# Designing a minibinder against a fungal ferroxidase, one substitution at a time

The target is a ferroxidase from the Sordariomycetes, a class of fungi; enzymes of this kind oxidise ferrous iron to the ferric form. The sequence used here may be only one domain of it.

Target sequence: MPESDDPPPPQSVPESKAEAHAAEISEGQYHELADEYLETILSKFEELADEREDVDVEFAAGVLTVSFSSIGTYVINKQPPNKQIWLSSPKSGPKRYDWAVVGEGQDQKGGTAAGDWIYLRDGSTLNDLFLEELAVDLSMPQPNYGE

The site is a patch of strands plus one loop. The strands offer the acidic D56 and E58, the small or greasy V63, T65, T73 and V75, the polar N77 and Q79, the broad aromatic W86, and the basic K95 and R96. The loop, S89 to G93, leads into P94.

The binder is a 68-residue bundle of three helices. Helices 1 and 2 face the target; helix 3 lies behind.

Starting design: QKEEKKKKILREMFETYFKIFKNNDKEDAEDFIEFMYFLIKIFASPEEREEEEELAEKYKKKFIEVRQ

Co-folded model of the target and the binder:
Amino acid sequence: MPESDDPPPPQSVPESKAEAHAAEISEGQYHELADEYLETILSKFEELADEREDVDVEFAAGVLTVSFSSIGTYVINKQPPNKQIWLSSPKSGPKRYDWAVVGEGQDQKGGTAAGDWIYLRDGSTLNDLFLEELAVDLSMPQPNYGE
Amino acid sequence: QKEEKKKKILREMFETYFKIFKNNDKEDAEDFIEFMYFLIKIFASPEEREEEEELAEKYKKKFIEVRQ
């Protein structure tokens, strides 16, 4: 019986130059992901507005508006027909973000791939934009699993 | 009051979009125009929509002229 002891697979270093592409998600999955993201950033910007007089936040009908008195107004909204989140930045203009997986997708065992809202032209995330343009760090607020 | 604030925001964004577009000659006008009409849909009251669409058309002409 020649199958008694398979050698361990070689530990290849993945060649993960990010080739981001939009994930194939259902309309229902899109709404869950987009709503969750918008709720996360709304909570963060509301905290900021409580601490700073120069920040005003409004959220209605899937559209988040964040005004900074010296910078201008950011508009972040769902765009369901494209399964995107749209950003209007007073610093860098309009950008479209797709839910995308960066790196490895070869393990297609029906597992959930980790994804992010990615600007496909350069592979940056929407969180990257907020950190760079506003010094707002949104990478930490992952819900605790197991509760 | 809130409608006046939203109208002011909308017009400031149009002006800002034009400045960004003018200073970056690799940007597509069509993206900026699409977002401007989307912003009208969000911010303009039904009574103001025609007025804001006329303004967006003026900006559309400005975008085209800058690239000539």

Every structure and every verdict below is computed, not measured, and any of them could be wrong. Each variant is compared with the incumbent, the best design so far, and replaces it only if it is predicted to bind better.

## Helix 2 against W86 and P94

Is binding to the target preserved in the F35N variant? No, it is predicted to be reduced. In the incumbent, the binder's F35 sits mid-helix 2 against the target's W86, P94 and R96. N35 keeps W86 and gains a hydrogen bond to the target's N77, but loses P94 and R96. The whole pose also shifts. A likely reason is that a small polar side chain replaces a large aromatic one on a largely greasy surface. The incumbent stays.

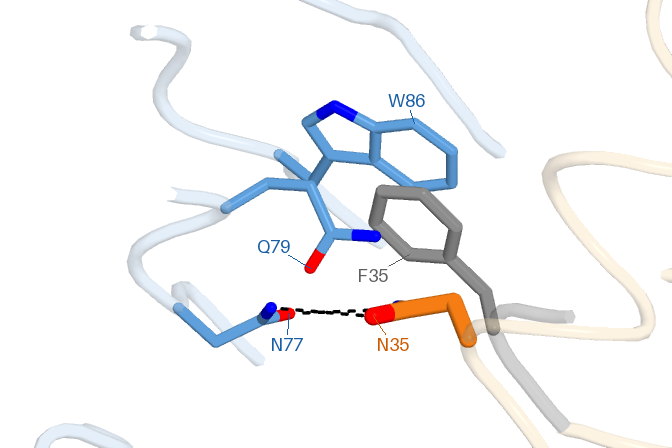
F35N with the old binder laid onto the new pose, the old side chain in gray, the new one in orange, and the target's N77, Q79 and W86 in blue. Throughout, dashed lines are the polar contacts of just the one model drawn; the text counts only contacts that most of the models share.

Estimate whether F32L improves, impairs, or maintains binding. It likely maintains it. The binder's F32, also on helix 2, rests on the target's P94, and L32 does the same. Leucine is smaller and not aromatic but still hydrophobic, which seems to be enough beside a proline. With no predicted gain, the incumbent is unchanged.

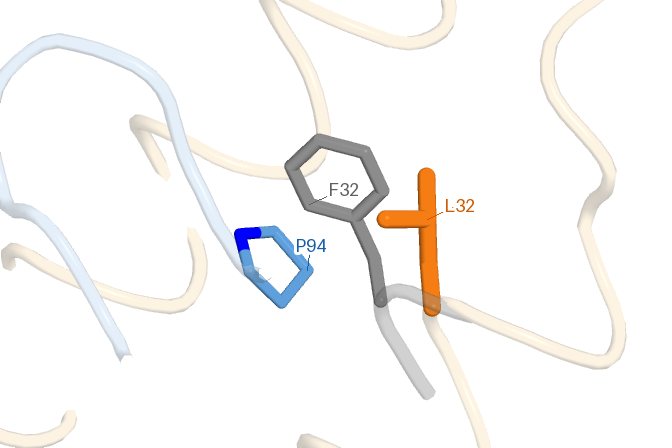
F32L beside the target's P94.

Is the variant carrying D31Q, F38V and F43T worse at binding the target than the incumbent? Yes, it is predicted to be far worse. Before the change, the binder's D31 forms salt bridges with the target's R96 and R121, F38 covers N77 and W86, and F43 lies on V75. Afterwards the model settles on no clear way of docking, so the new contacts cannot be read. One charge and two aromatic rings go at once, which plausibly weakens the interface, but the three substitutions cannot be told apart. The incumbent stays.

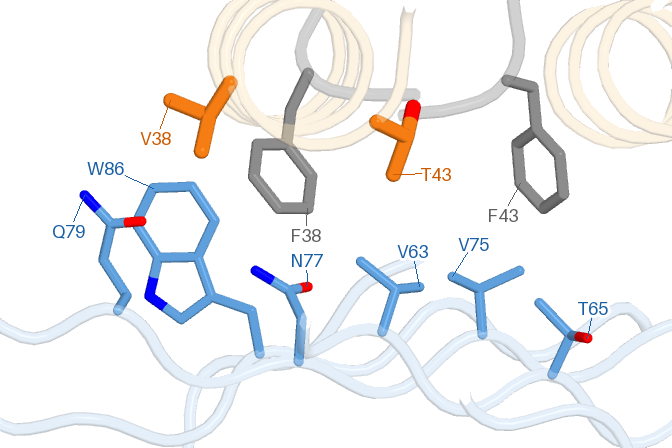
F38V and F43T near the target's V63, T65, V75, N77, Q79 and W86.

## From the back of the bundle to the strand face

Is binding to the target preserved in the V66I variant? Preserved and improved, according to the prediction. Residue 66 is on the binder's helix 3 and has no steady contact with the target as valine or as isoleucine. The contacts therefore don't explain the gain; the slightly larger side chain may help the binder's own packing, but that is a guess. V66I is carried forward.

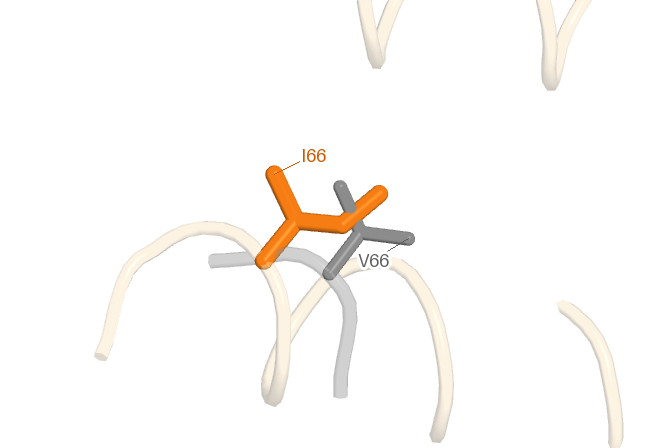
V66I on helix 3, with no target residue close enough to be drawn.

Estimate whether D31E, F32V and F35W together improve, impair, or maintain binding. They likely impair it, and by a large margin. E31 still pairs with the target's R121 but only touches R96, without the salt bridge. V32 loses P94, and W35 keeps W86 and P94 but not R96. The binder's E34 also comes away from W86. The shorter V32 probably cannot reach the proline, yet the overall loss cannot be assigned to any one substitution. The incumbent, with V66I, stays.

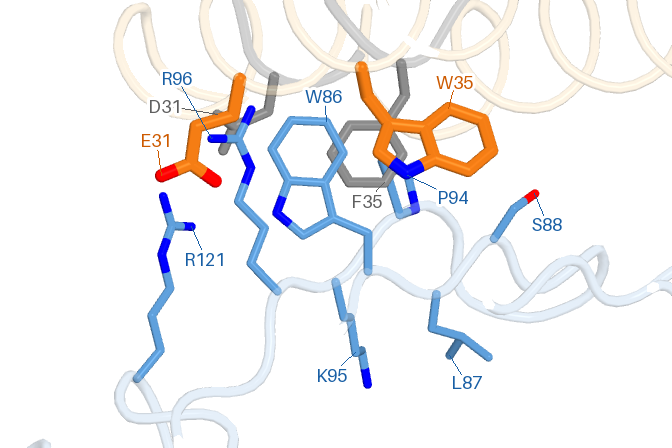
F35W and D31E near the target's W86, L87, S88, P94, K95, R96 and R121.

Is the F38W variant worse at binding the target than the incumbent? No, it is predicted to be better. The binder's F38 covers the target's N77 and W86; W38 keeps both and adds V75. Elsewhere, the binder's M13 gains T73 and I20 gains K91, while Y17 loses G93. The larger aromatic surface of tryptophan probably suits this broad strand face. F38W joins the incumbent.

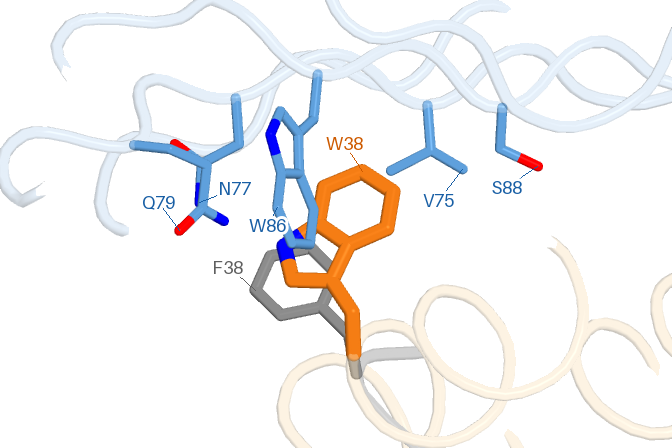
F38W over the target's V75, N77, Q79, W86 and S88.

## The acidic residue facing R96

Is binding to the target preserved in the D31A variant? No, it is predicted to be greatly reduced. In the incumbent, the binder's D31 forms a salt bridge with the target's R96. A31 still touches R96 but has no charge to offer it. The pose shifts too: the binder's D28 picks up R121, while F35 trades P94 for L87 and S88. Losing the negative charge opposite an arginine is the likeliest cause, though the shift may contribute. The incumbent keeps D31.

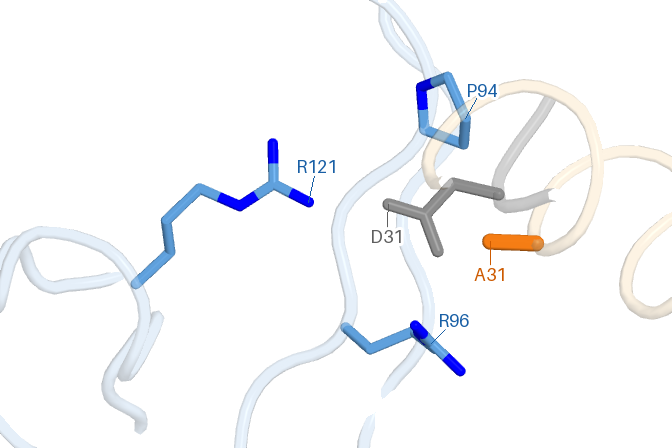
D31A near the target's P94, R96 and R121.

Estimate whether M13I, D31E and F43L together improve, impair, or maintain binding. They likely improve it. E31 keeps the salt bridge with the target's R96 and now also lies against R96 and P94. I13 and L43 sit more lightly than their predecessors on the strand residues around V75, and W38 loses V75 and N77 but holds W86. The longer acidic side chain may account for some of the gain, but no variant separates the three. All three are carried forward.

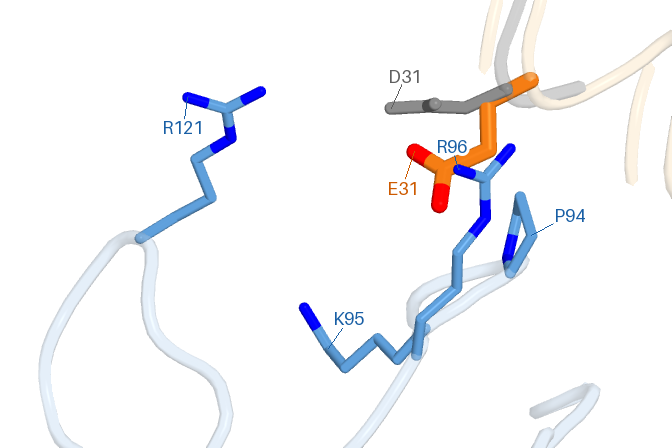
D31E near the target's P94, K95, R96 and R121.

## Helix 1 along the S88 to P94 stretch

Is the variant carrying K6R, Y17L and W38Y worse at binding the target than the incumbent? Yes, it is predicted to be far worse. The binder's K6 has a salt bridge with the target's E58, which R6 does not keep despite having the same charge. Y17 gives up its hydrogen bond to S88 and its contacts with G93 and P94, leaving L17 only grazing S88. Y38 swaps W86 for a hydrogen bond to N77. Leucine cannot replace the tyrosine's hydroxyl, but the blame may be shared among all three. The incumbent stays.

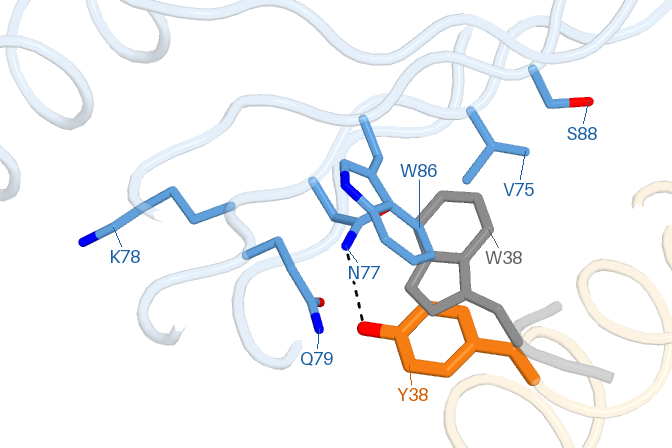
W38Y near the target's V75, N77, K78, Q79, W86 and S88.

Is binding to the target preserved in the variant with Y17L, I20V and D25P? No, it is predicted to be reduced. L17 keeps the target's G93 but loses S88 and P94. V20 keeps S92 and loses K91. Residue 25, in a binder loop, has no steady target contact before or after. Less polar reach at 17 and less bulk at 20 are both plausible causes, and this variant cannot separate them. The incumbent stays.

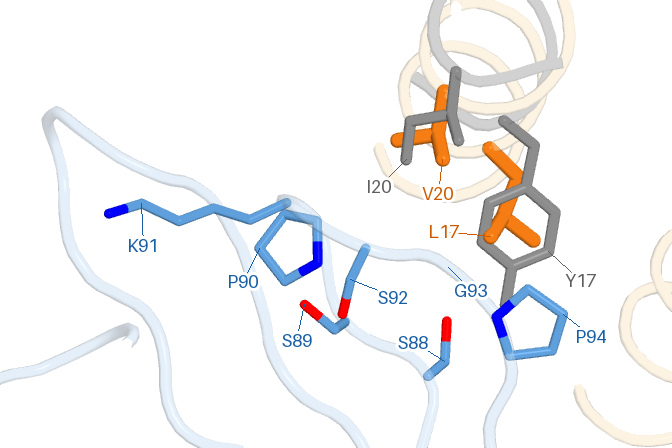
I20V and Y17L along the target's S88, S89, P90, K91, S92, G93 and P94.

Estimate whether E34V improves, impairs, or maintains binding. It likely maintains it. The binder's E34, on helix 2, touches the target's W86 and forms a salt bridge with R96. V34 keeps W86 and drops the salt bridge. Since E31 still pairs with R96, a second acid there may be largely redundant. The incumbent is unchanged.

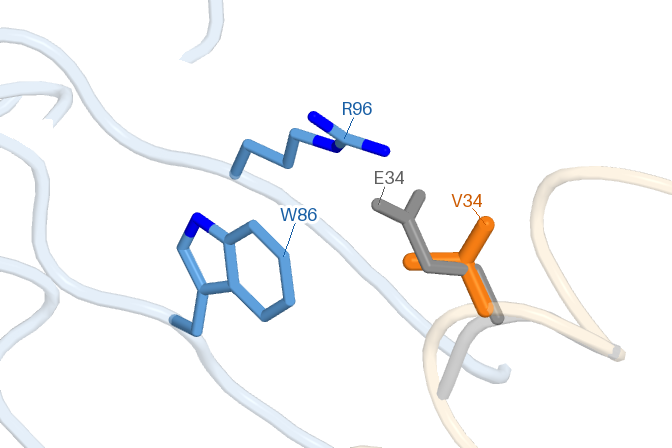
E34V near the target's W86 and R96.

Is the I20V variant worse at binding the target than the incumbent? Yes, it is predicted to be far worse. The binder's I20 rests on the target's K91 and S92; V20 keeps only S92. The likely reason is the smaller hydrophobic side chain, though it is puzzling that this single change is predicted to cost more than the earlier combination containing it. The incumbent keeps I20.

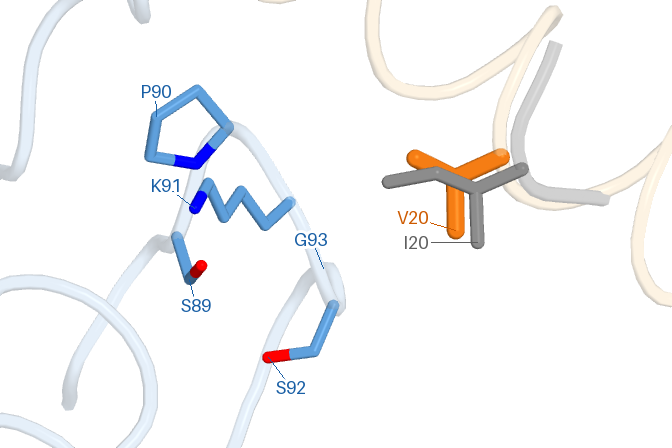
I20V against the target's S89, P90, K91, S92 and G93.

Is binding to the target preserved in the variant with Y17L, I20V and E53L? No, it is predicted to be greatly reduced. L17 again keeps G93 and loses S88 and P94. V20 this time holds both K91 and S92, so a lost K91 contact cannot be the whole story at position 20. E53, on helix 3, touches nothing on the target in either form. The binder's E31 also loses its packing on R96. The combination hides each share, and the incumbent stays.

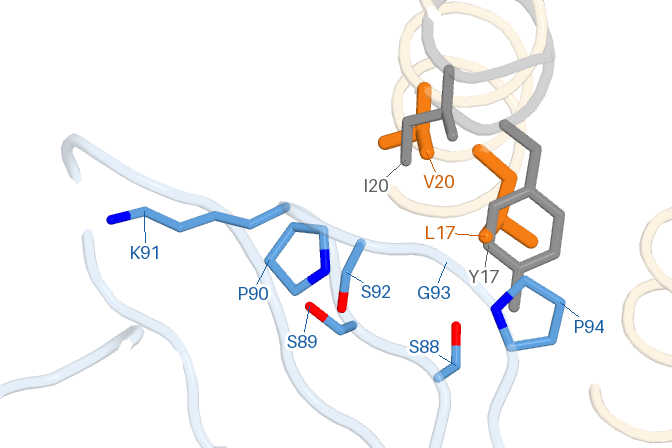
I20V and Y17L beside the target's S88, S89, P90, K91, S92, G93 and P94.

Estimate whether F18A improves, impairs, or maintains binding. It likely impairs it, and severely. The binder's F18 is on helix 1 but has no steady contact with the target, and neither has A18. The only contact changes are elsewhere: D28 gains a salt bridge with R121, and E31 loses its packing on R96. These hardly explain so large a drop; removing a big hydrophobic side chain may instead weaken the binder's own packing. The incumbent keeps F18.

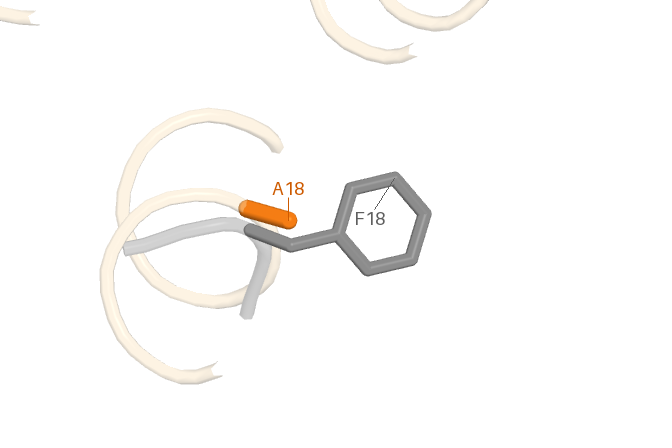
F18A on helix 1, with no target residue close enough to be drawn.

## Helix 2 revisited, with its neighbouring loops

Is the W38Y variant worse at binding the target than the incumbent? Yes, it is predicted to be worse. Y38 stays on the target's W86 and adds N77 and Q79, with a hydrogen bond to N77, while the binder's L39 loses S88. More contacts, then, don't bring a better prediction. Tyrosine's smaller aromatic surface is a plausible reason, in line with the earlier change from phenylalanine to tryptophan. W38 stays.

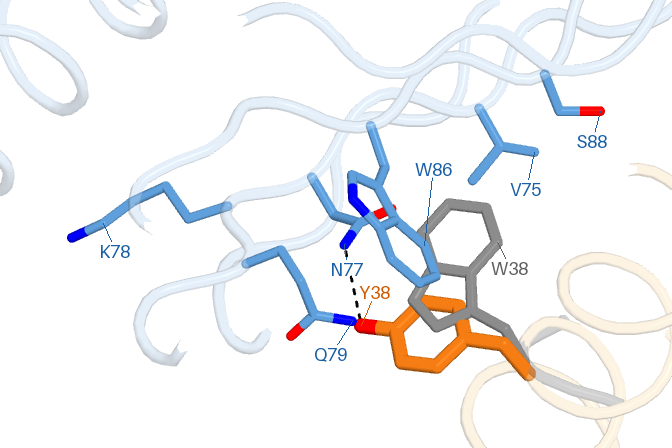
W38Y alone, near the target's V75, N77, K78, Q79, W86 and S88.

Is binding to the target preserved in the variant with E27K, A44I and E54K? Yes, it is predicted to be essentially preserved. None of the three original residues has a steady target contact. K27 only grazes the target's S92, and I44 and K54 reach nothing. Positions this far from the surface probably have little direct say in binding. The incumbent is unchanged.

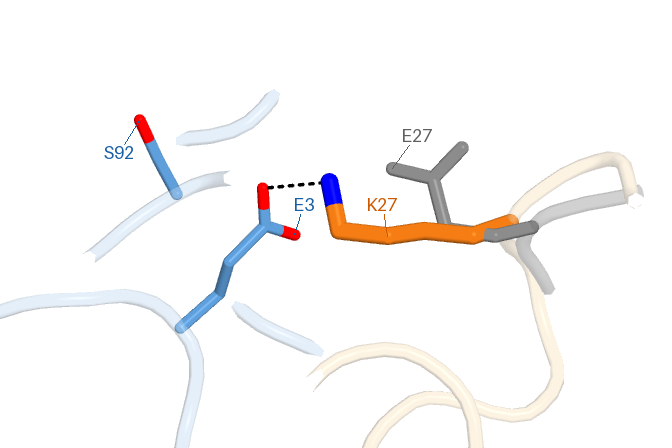
E27K near the target's E3 and S92, with the old binder laid onto the new pose.

Estimate whether F35M improves, impairs, or maintains binding. It likely impairs it. M35 keeps the target's W86 and P94 but loses R96. The binder's E31 loses R96 as well, salt bridge included, while W38 gains N77 and Q79. Methionine is hydrophobic but not aromatic, which may be why it falls short here. The incumbent keeps F35.

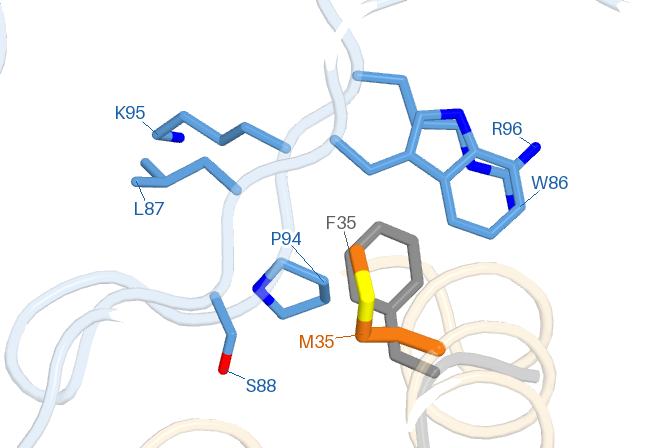
F35M near the target's W86, L87, S88, P94, K95 and R96.

Is the F35V variant worse at binding the target than the incumbent? Yes, it is predicted to be far worse. V35 also keeps W86 and P94 and loses R96. W38 gains a hydrogen bond to the target's Q79, which does not make up for it. Valine is both smaller than phenylalanine and without a ring, a likely handicap at this spot. The incumbent stands.

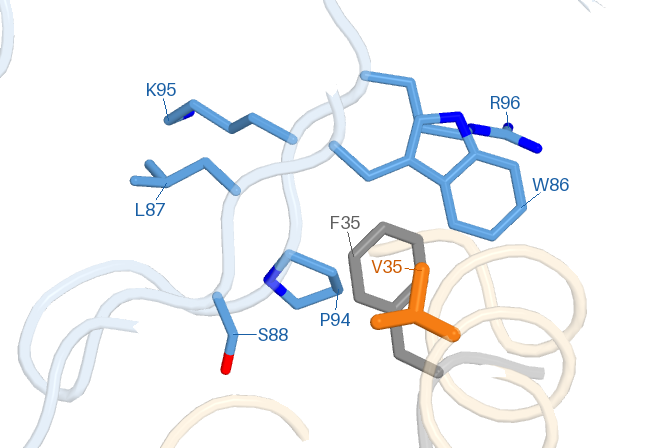
F35V near the target's W86, L87, S88, P94, K95 and R96.

The overall best is therefore the starting design with M13I, D31E, F38W, F43L and V66I, predicted to bind far better than the start.

Final design: QKEEKKKKILREIFETYFKIFKNNDKEDAEEFIEFMYWLIKILASPEEREEEEELAEKYKKKFIEIRQ

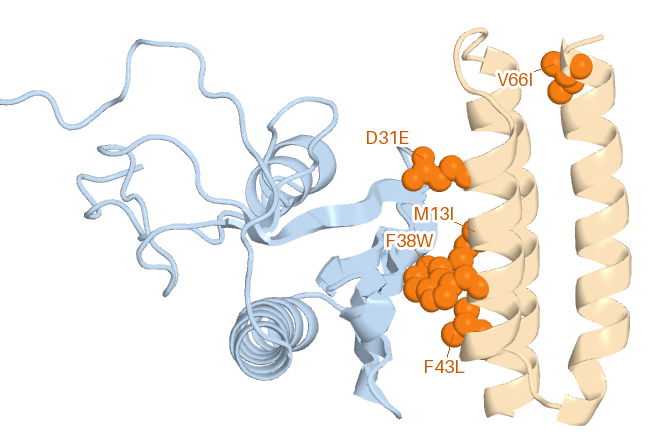
The whole final complex, with the target in pale blue, the binder in pale orange, and the side chains that differ from the start as orange spheres.

## What this target wants from a binder

The predictions favor a helix 2 that sets aromatic side chains on the target's W86. Position 35 wants phenylalanine: asparagine, methionine and valine all fare worse there, and each loses R96. Tryptophan also loses it, but was tried only in company. Position 38 wants tryptophan, ahead of phenylalanine and tyrosine. Position 32 needs a hydrophobic side chain that reaches P94, and leucine serves as well as phenylalanine.

Facing R96, position 31 needs a negative charge; alanine is predicted to be costly. Glutamate is in the best design, but its edge over aspartate is unproven, since it always arrived with other changes. Position 34 is more forgiving, as valine does about as well as glutamate.

On helix 1, isoleucine at 20 is favored over valine against K91 and S92. Tyrosine at 17, with its hydrogen bond to S88, looks worth keeping, and so does lysine at 6, opposite E58, though neither was tested alone.

Avoid trimming large hydrophobic residues, even one that never touches the target, such as F18. Avoid, too, judging a substitution by its contact count: W38Y gains contacts and is still predicted to be worse, while V66I gains none and is predicted to be better.